An arginine juts from one helix of the target, a response regulator receiver protein from Chloroflexota, beside a surface of leucines, methionines and exposed backbone. The starting design, a 63-residue minibinder, lay across this site, mainly through its second and fourth helices.

Target sequence: MSRPKILIVDDNPVALSLMRDTLELEESYEVLTTSDPREVLQLCREQLPDLVLMDLQMPKMDGYEVTRRLKADARTRDIPVVALTASRLSVEDMGRAMEAGCAGYLQKPVPRSLLLEAVQRYLRRQTTR

Starting binder: MSEEEKALKELRALRKKLKKSGISKEEKRKQVIEFFNKVPPEIQDNVEFYRLFQDVLEDIENQ

Folding the sequences together gives this model.
């Protein structure tokens, strides 16, 4: 049985490395990373990750737009997307994330325990209800 | 009762209130986000609180 595949999208290399290392230490996940939002749609089409952790605020393309594009494509629309933000939660940002199709929301810096909980929650929930 | 237990009870009470309320999804989100932002950071980072918070958001979006 292959390990669940998690794509992390964040243009901050320190944040990217910390999240990758946290998930890889569990030895339960295959972790893919990119710092280039332009790659995300192609990676999702080719690699079909089981979960995307998406930085909403990237300089070349905002994470809301990337999420909307993933949800518009039949090949990728079922991949759960958990939003990552560097700012305090706002009503406007939460609404934008939910309308774009995000399944969940995390505020950076993400503590180890919350990162692991969110991954477990959204991997399990993609097949239930 | 610990501060964590108090916050969980308050969030459960808010959940029940919002389930029976006829206000808009946007107003429900506002009330939940405002509650979350008032809770101390160590409670915001608590796994049980995080789980419940996400459950409340899902209730709102699935109505």
């Amino acid at each position: 049985m292959s390990r669940p595949k998690i794509l992390i999208v964040d243009d901050n290399p320190v944040a990217l490395s910390l999240m990758r290392d946290t998930l890889e230490l569990e030895e339960s996940y295959e972790v893919l990373t990119t710092s280039d939002p332009r790659e995300v749609l192609q990676l999702c089409r080719e690699q079909l990750p089981d979960l995307v952790l998406m930085d909403l605020q990237m300089p070349k393309m905002d994470g809301y737009e990337v999420t909307r594009r993933l949800k518009a494509d039949a090949r990728t629309r079922d991949i759960p997307v958990v939003a990552l933000t560097a700012s305090r939660l706002s009503v406007e940002d939460m609404g934008r994330a939910m309308e774009a199709g995000c399944a969940g929301y995390l505020q950076k810096p993400v503590p180890r325990s919350l990162l692991l909980e969110a991954v477990q929650r959204y991997l399990r929930r993609q097949t239930t209800r | 009762m610990s501060e964590e237990e108090k916050a969980l009870k308050e969030l459960r009470a808010l959940r029940k209130k919002l389930k029976k309320s006829g206000i808009s999804k946007e107003e429900k989100r506002k009330q939940v986000i405002e509650f979350f932002n008032k809770v101390p950071p160590e409670i915001q980072d608590n796994v049980e609180f995080y789980r419940l918070f996400q459950d409340v958001l899902e209730d709102i979006e699935n109505q």

Every structure and binding outcome here was computed, and none was measured. Each variant was built on the current lead, the best design up to that point, and compared with it. Changed residues are always the binder's, and the residues they contact are the target's.

## Variant 1: position 50

The change was tyrosine 50 to lysine. On the fourth helix, Tyr50 had rested against the target's Leu106, Leu114, Glu117 and Ala118. This variant was predicted to be the weaker binder and was set aside. It could not be placed reliably on the target. A thin, charged lysine probably could not replace a ring in this largely nonpolar patch.

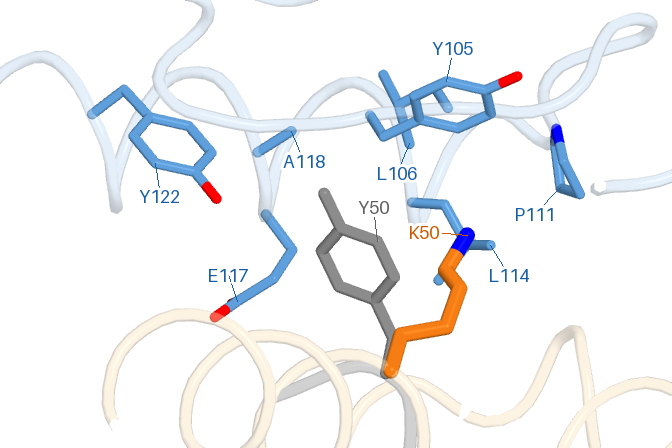
Tyrosine 50 to lysine, overlaid on the earlier design's pose near target Leu106, Leu114, Glu117 and Ala118, with the old side chain gray, the new one orange and target residues blue. Each close-up shows one of several predicted models, with close polar atoms joined by dashes; the discussion ignores those that don't recur across predictions.

## Variant 2: positions 55 and 61

Aspartate 55 to glutamate was paired with glutamate 61 to serine, both on the fourth helix. Asp55 had formed a salt bridge with the target's Arg121, and Glu61 had leaned on Met98. Carrying both, the binder was greatly impaired in predicted binding, and the lead stood. Its docking was uncertain. A longer acid may have misaligned the bridge, or serine may have left Met98 uncovered.

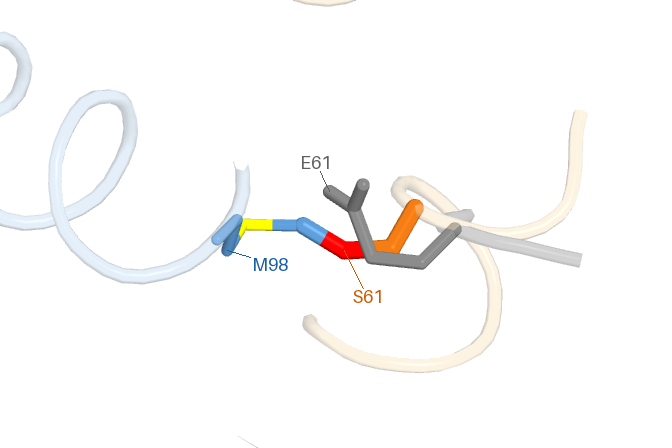
Glutamate 61 to serine, beside target Met98.

## Variant 3: positions 30 and 55

Lysine 30 to glutamate accompanied aspartate 55 to glutamate. Lys30, on the second helix, had touched the target's Val91, while Asp55 paired with Arg121. The result was likely a poorer binder than the current lead and was dropped. Again no dependable complex emerged. Glu55 was common to both setbacks, which cast suspicion on it, although it was never tested alone.

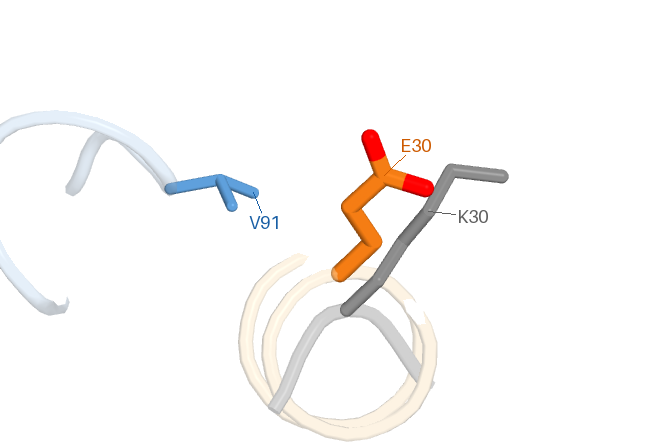
Lysine 30 to glutamate, beside target Val91.

## Variant 4: positions 33 and 58

The changes were isoleucine 33 to valine and glutamate 58 to aspartate. Ile33 had sat against the target's Leu89, Val91 and Met94, and Glu58 had bridged to Arg121 and Arg125. Together they improved the predicted affinity, and this variant became the current lead.

Val33 kept the old contacts and added Ser90, while Asp58 kept its bridges. Elsewhere, the binder's Arg29 gained a salt bridge to Glu99, and its Gln54 a backbone hydrogen bond with Arg121. Shorter side chains may have let the helices settle closer, though neither change could be credited alone.

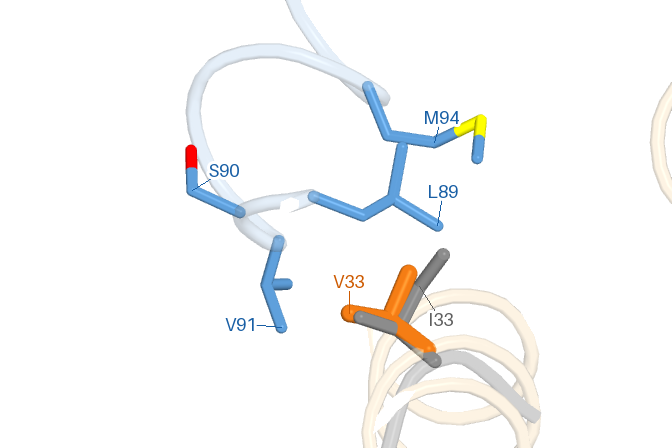
Isoleucine 33 to valine, among target Leu89, Ser90, Val91 and Met94.

## Variant 5: positions 33, 36 and 55

Valine 33 to leucine, phenylalanine 36 to tyrosine and aspartate 55 to serine came together. Val33 had nestled against the target's Leu89 to Val91 and Met94, Phe36 against Leu89, and Asp55 against Arg121. They yielded a much looser binder in the model and were discarded. No trustworthy arrangement was found. Serine removed the charge facing Arg121, and the larger residues may also have crowded the Leu89 loop.

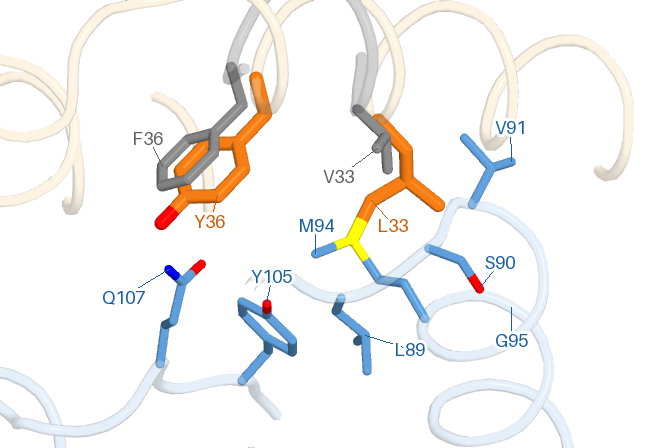
Valine 33 to leucine and phenylalanine 36 to tyrosine, near target Leu89, Val91, Met94 and Gln107.

## Variant 6: position 44

The change was glutamine 44 to lysine, on the third helix, where Gln44 had hydrogen-bonded to the target's Gln107. It likely left complex formation unaffected, so the lead stayed. Lys44 only grazed Gln107 and Leu114, suggesting that the original bond contributed little.

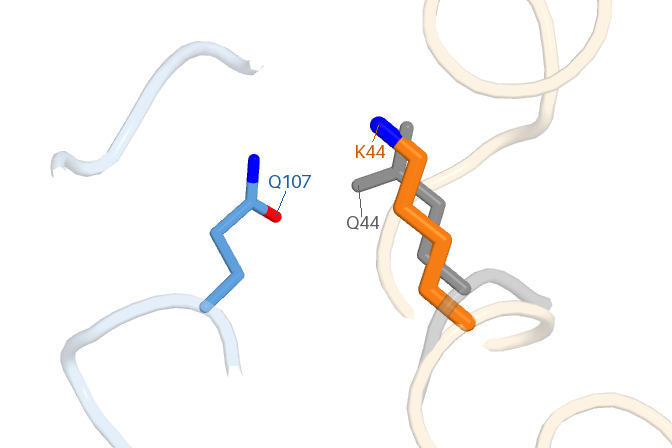
Glutamine 44 to lysine, beside target Gln107.

## Variant 7: positions 55 and 61

Aspartate 55 to isoleucine was combined with glutamate 61 to lysine. The old residues had met the target's Arg121 and Met98, respectively. This variant was computed to be by far the weaker binder and was not kept. Its position on the target was unresolved. Isoleucine could offer Arg121 no countercharge, a plausible cause, but the effect of Lys61 could not be separated.

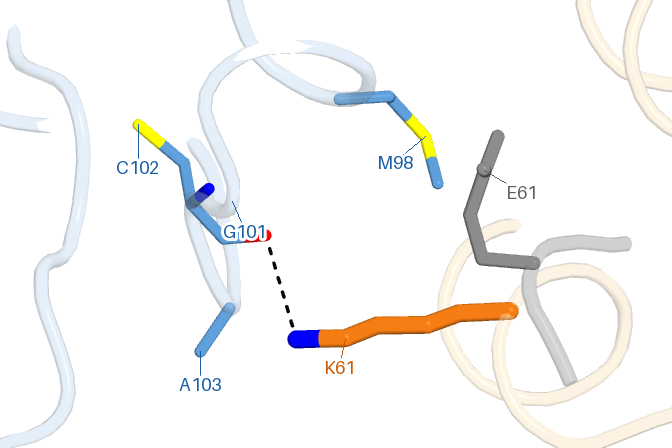
Glutamate 61 to lysine, near target Met98, Cys102 and Ala103.

## Variant 8: position 37

The change was asparagine 37 to glutamine. From the second helix, Asn37 had touched the target's Arg88 and hydrogen-bonded to the backbone of Leu89. Carrying it, the binder was essentially unchanged in predicted binding, and the lead kept Asn37. Gln37 preserved the Leu89 bond and made a backbone hydrogen bond with Arg88, while the binder's Phe36 reached Gln107. The loop apparently accepted either amide.

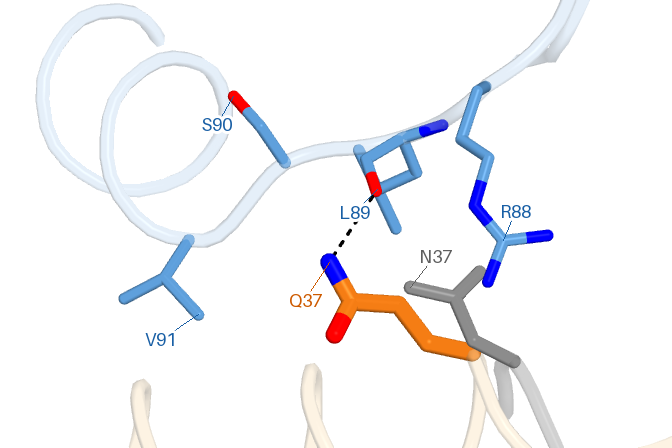
Asparagine 37 to glutamine, along target Arg88, Leu89, Ser90 and Val91.

## Variant 9: position 55

Aspartate 55 to glycine was made alone, at the salt bridge with the target's Arg121. It was likely a far poorer binder than the current lead and was rejected. Gly55 scarcely reached Arg121, and the binder's Gln54 lost its backbone hydrogen bond with that residue.

This isolated the importance of position 55. Glycine both removes the charge and tends to destabilize helices. Given the earlier glutamate variants, the site probably favored aspartate's short reach as well as its charge.

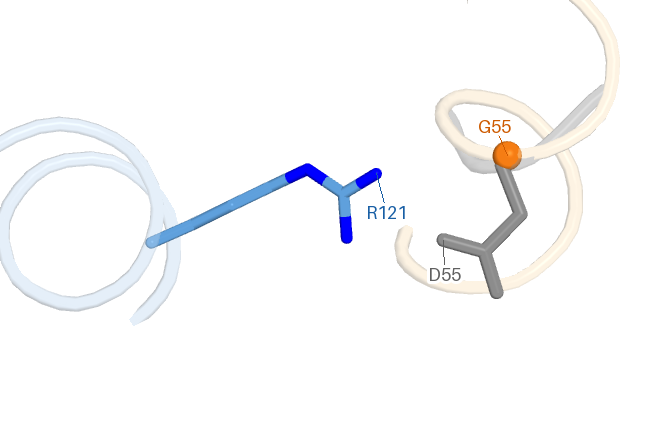
Aspartate 55 to glycine, opposite target Arg121.

## Variant 10: position 29

The change was arginine 29 to leucine. On the second helix, Arg29 had lain over the target's Gly95 and formed a salt bridge with Glu99. The predicted affinity was greatly improved, making this the current lead.

Leu29 gave up the bridge and settled against Val91, Met94 and Met98. The binder's Phe36 reached Gln107 and its Leu57 reached Tyr105, although Gln54 lost its backbone bond with Arg121. Burying this nonpolar patch was probably worth more than an ion pair competing with water.

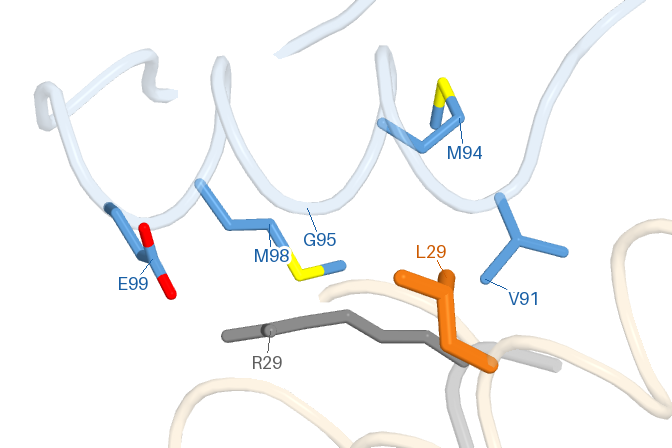
Arginine 29 to leucine, near target Val91, Met94, Gly95, Met98 and Glu99.

## Variant 11: positions 36 and 61

Phenylalanine 36 to asparagine was paired with glutamate 61 to lysine. Phe36 had pressed on the target's Leu89 and Gln107, while Glu61 by now only brushed Met98 and Cys102. The pair yielded a tighter binder in the model and was carried forward.

Asn36 stayed against Leu89 and hydrogen-bonded to Gln107. Lys61 lay along Met98 and bonded to the Cys102 backbone, and the binder's Tyr50 gained contact with Tyr105. Either new hydrogen bond may have helped. Lysine's acceptability here pointed further toward Ile55 as the trouble in variant 7.

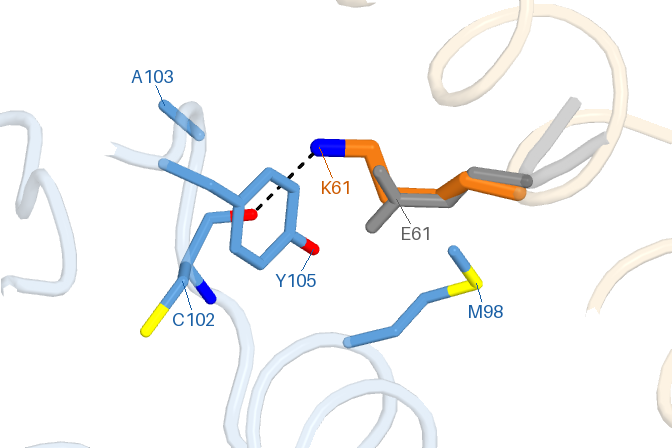
Glutamate 61 to lysine, near target Met98, Cys102, Ala103 and Tyr105.

## Variant 12: positions 29 and 44

The changes were leucine 29 to phenylalanine and glutamine 44 to arginine. In the current lead, Leu29 covered the target's Val91 and Met94, and Gln44 lay just within reach of Gln107 and Leu114. The pair likely disfavored complex formation and was not adopted.

Phe29 contacted Met98 instead, and the binder's Ile60 lost its hold on that methionine. Arg44 made only glancing contacts. Since lysine at 44 had been neutral, a poorly fitting ring at 29 was the likelier cause.

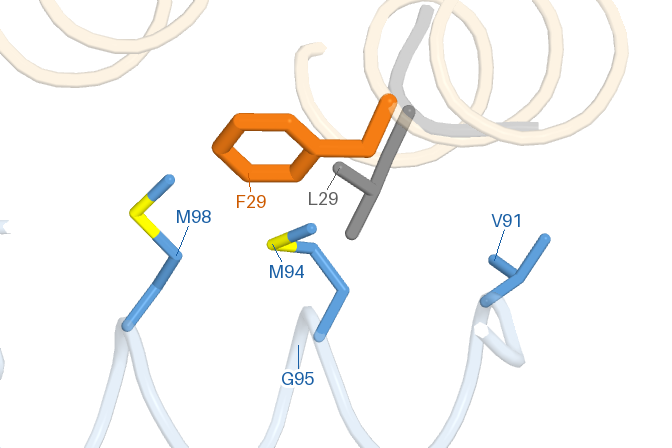
Leucine 29 to phenylalanine, near target Val91, Met94, Gly95 and Met98.

## Variant 13: positions 47, 53 and 57

Valine 47 to threonine, phenylalanine 53 to lysine and leucine 57 to phenylalanine were made along the fourth helix. Val47 had touched the target's Ser113 and Glu117, Phe53 had touched Leu89, and Leu57 had touched Met94 and Tyr105. This variant was predicted to be the stronger binder and became the current lead.

Thr47 added Leu114, and Lys53 traded Leu89 for a hydrogen bond to Gln107. Phe57 spread across Met94, Met98, Ala103, Gly104 and Tyr105. The binder's Gln54 gained packing against Tyr105 and Tyr122, and its Arg51 a backbone hydrogen bond with Arg121, while Leu29 left Val91. The ring at 57 plausibly filled the space between the target's helix and strand, but its share of the gain was not isolated.

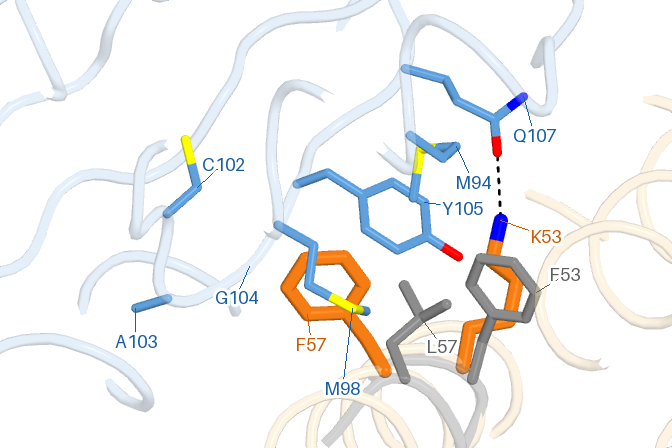
Leucine 57 to phenylalanine and phenylalanine 53 to lysine, near target Met94, Met98, Ala103, Gly104, Tyr105 and Gln107.

## Variant 14: positions 53 and 55

Lysine 53 to tryptophan accompanied aspartate 55 to methionine. Lys53 had bonded to the target's Gln107, and Asp55 to Arg121. Carrying both, the binder was severely impaired in predicted binding, and the lead stood.

Trp53 met Leu89 and Tyr105, hydrogen-bonding to the latter, but Met55 hardly contacted Arg121. The binder's Thr47, Tyr50 and Arg51 also lost contacts. The missing salt bridge fitted the earlier pattern, and tryptophan's bulk may have displaced the helix.

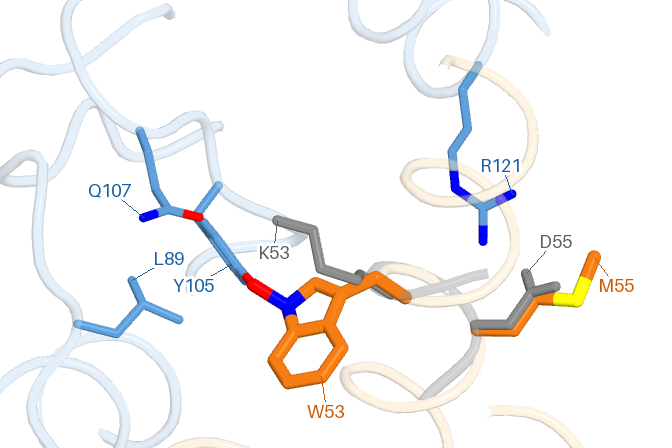
Lysine 53 to tryptophan and aspartate 55 to methionine, near target Leu89, Tyr105, Gln107 and Arg121.

## Variant 15: positions 45 and 51

The changes were aspartate 45 to glycine and arginine 51 to methionine. Asp45, on the third helix, had rested on the target's Pro111. Arg51 had formed a salt bridge with Glu117 and a backbone hydrogen bond with Arg121. The result was likely a much poorer binder than the current lead and was dropped.

Gly45 only skimmed Leu114, and Met51 lay against Glu117 and Ala118 without the bridge. The binder's Thr47 left Ser113 and Glu117, and Tyr50 shifted its hydrogen bond from the backbone of Tyr105 to that of Gln107. Lost charge pairing or added flexibility may have unseated this end.

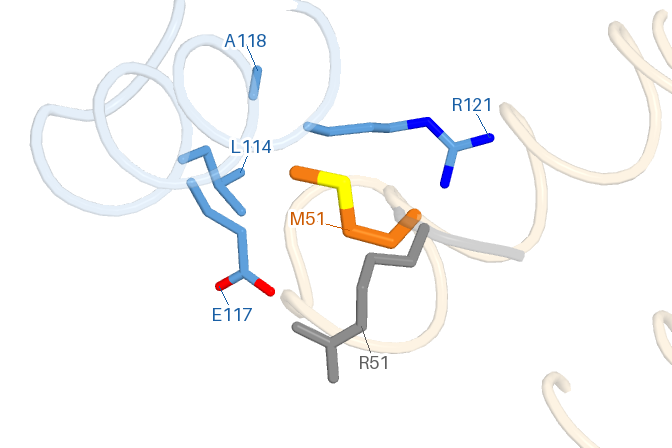
Arginine 51 to methionine, near target Leu114, Glu117, Ala118 and Arg121.

## Variant 16: positions 26 and 45

Glutamate 26 to isoleucine was paired with aspartate 45 to glutamate. Glu26, on the second helix, had only grazed the target's Val91, and Asp45 had rested on Pro111. The predicted affinity was conserved, and the lead was retained. Ile26 remained marginal and Glu45 still met Pro111, so these edge positions seemed tolerant of such changes.

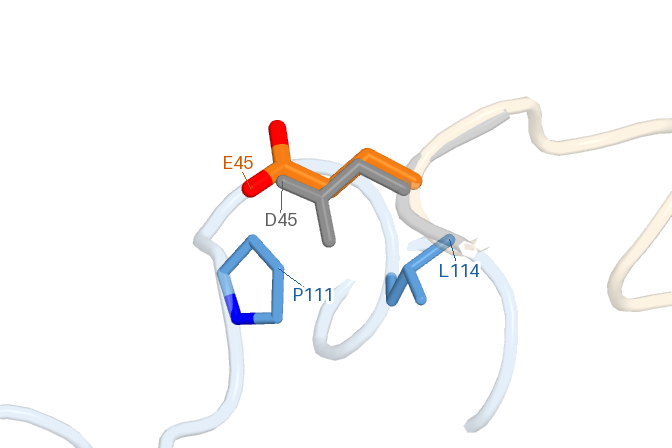
Aspartate 45 to glutamate, near target Pro111 and Leu114.

## The best design and what the target favored

Variant 13 was the best overall, with a confidently modelled interface and far better predicted binding than the start. Its new residues were Leu29, Val33, Asn36, Thr47, Lys53, Phe57, Asp58 and Lys61.

Final binder: MSEEEKALKELRALRKKLKKSGISKEEKLKQVVEFNNKVPPEIQDNTEFYRLKQDVFDDIKNQ

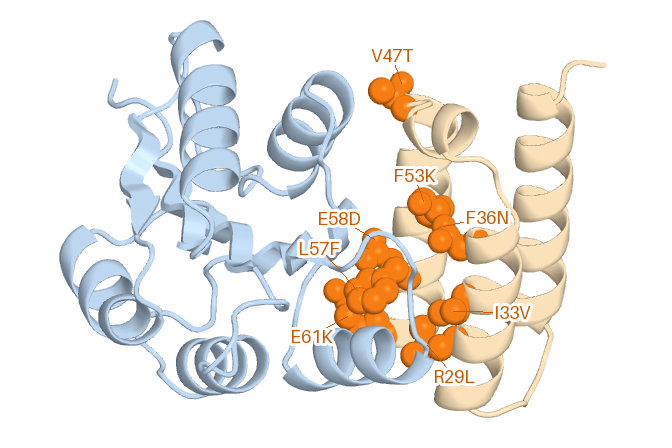
The final complex, with the target pale blue, the binder pale orange and side chains that differ from the start as orange spheres.

The predictions favored a nonpolar center fitted to the target's shape. The binder's Tyr50 covered the patch at Leu106, Leu114 and Ala118, and Leu29 and Phe57 covered Met94 and Met98. Compact Val33 sat against the Leu89 loop. Leucine at 29 was the clearest single gain.

Around this center they favored matched charges, above all the binder's Asp55 against the target's Arg121, supported by Asp58 there and by Arg51 against Glu117. Polar side chains completed the fit: the binder's Asn36 and Lys53 bonded to Gln107, and its Asn37, Gln54 and Lys61 to exposed target backbone. Several of these residues were tested only in combination, and Gln54 was never varied.

Binder positions 26, 44 and 45 tolerated some changes without predicted gain. The predictions argued against replacing Asp55, putting lysine at 50 or returning to arginine at 29. Less certainly, they also disfavored aromatic bulk at 29, tryptophan at 53, glycine at 45 and losing the positive charge at 51.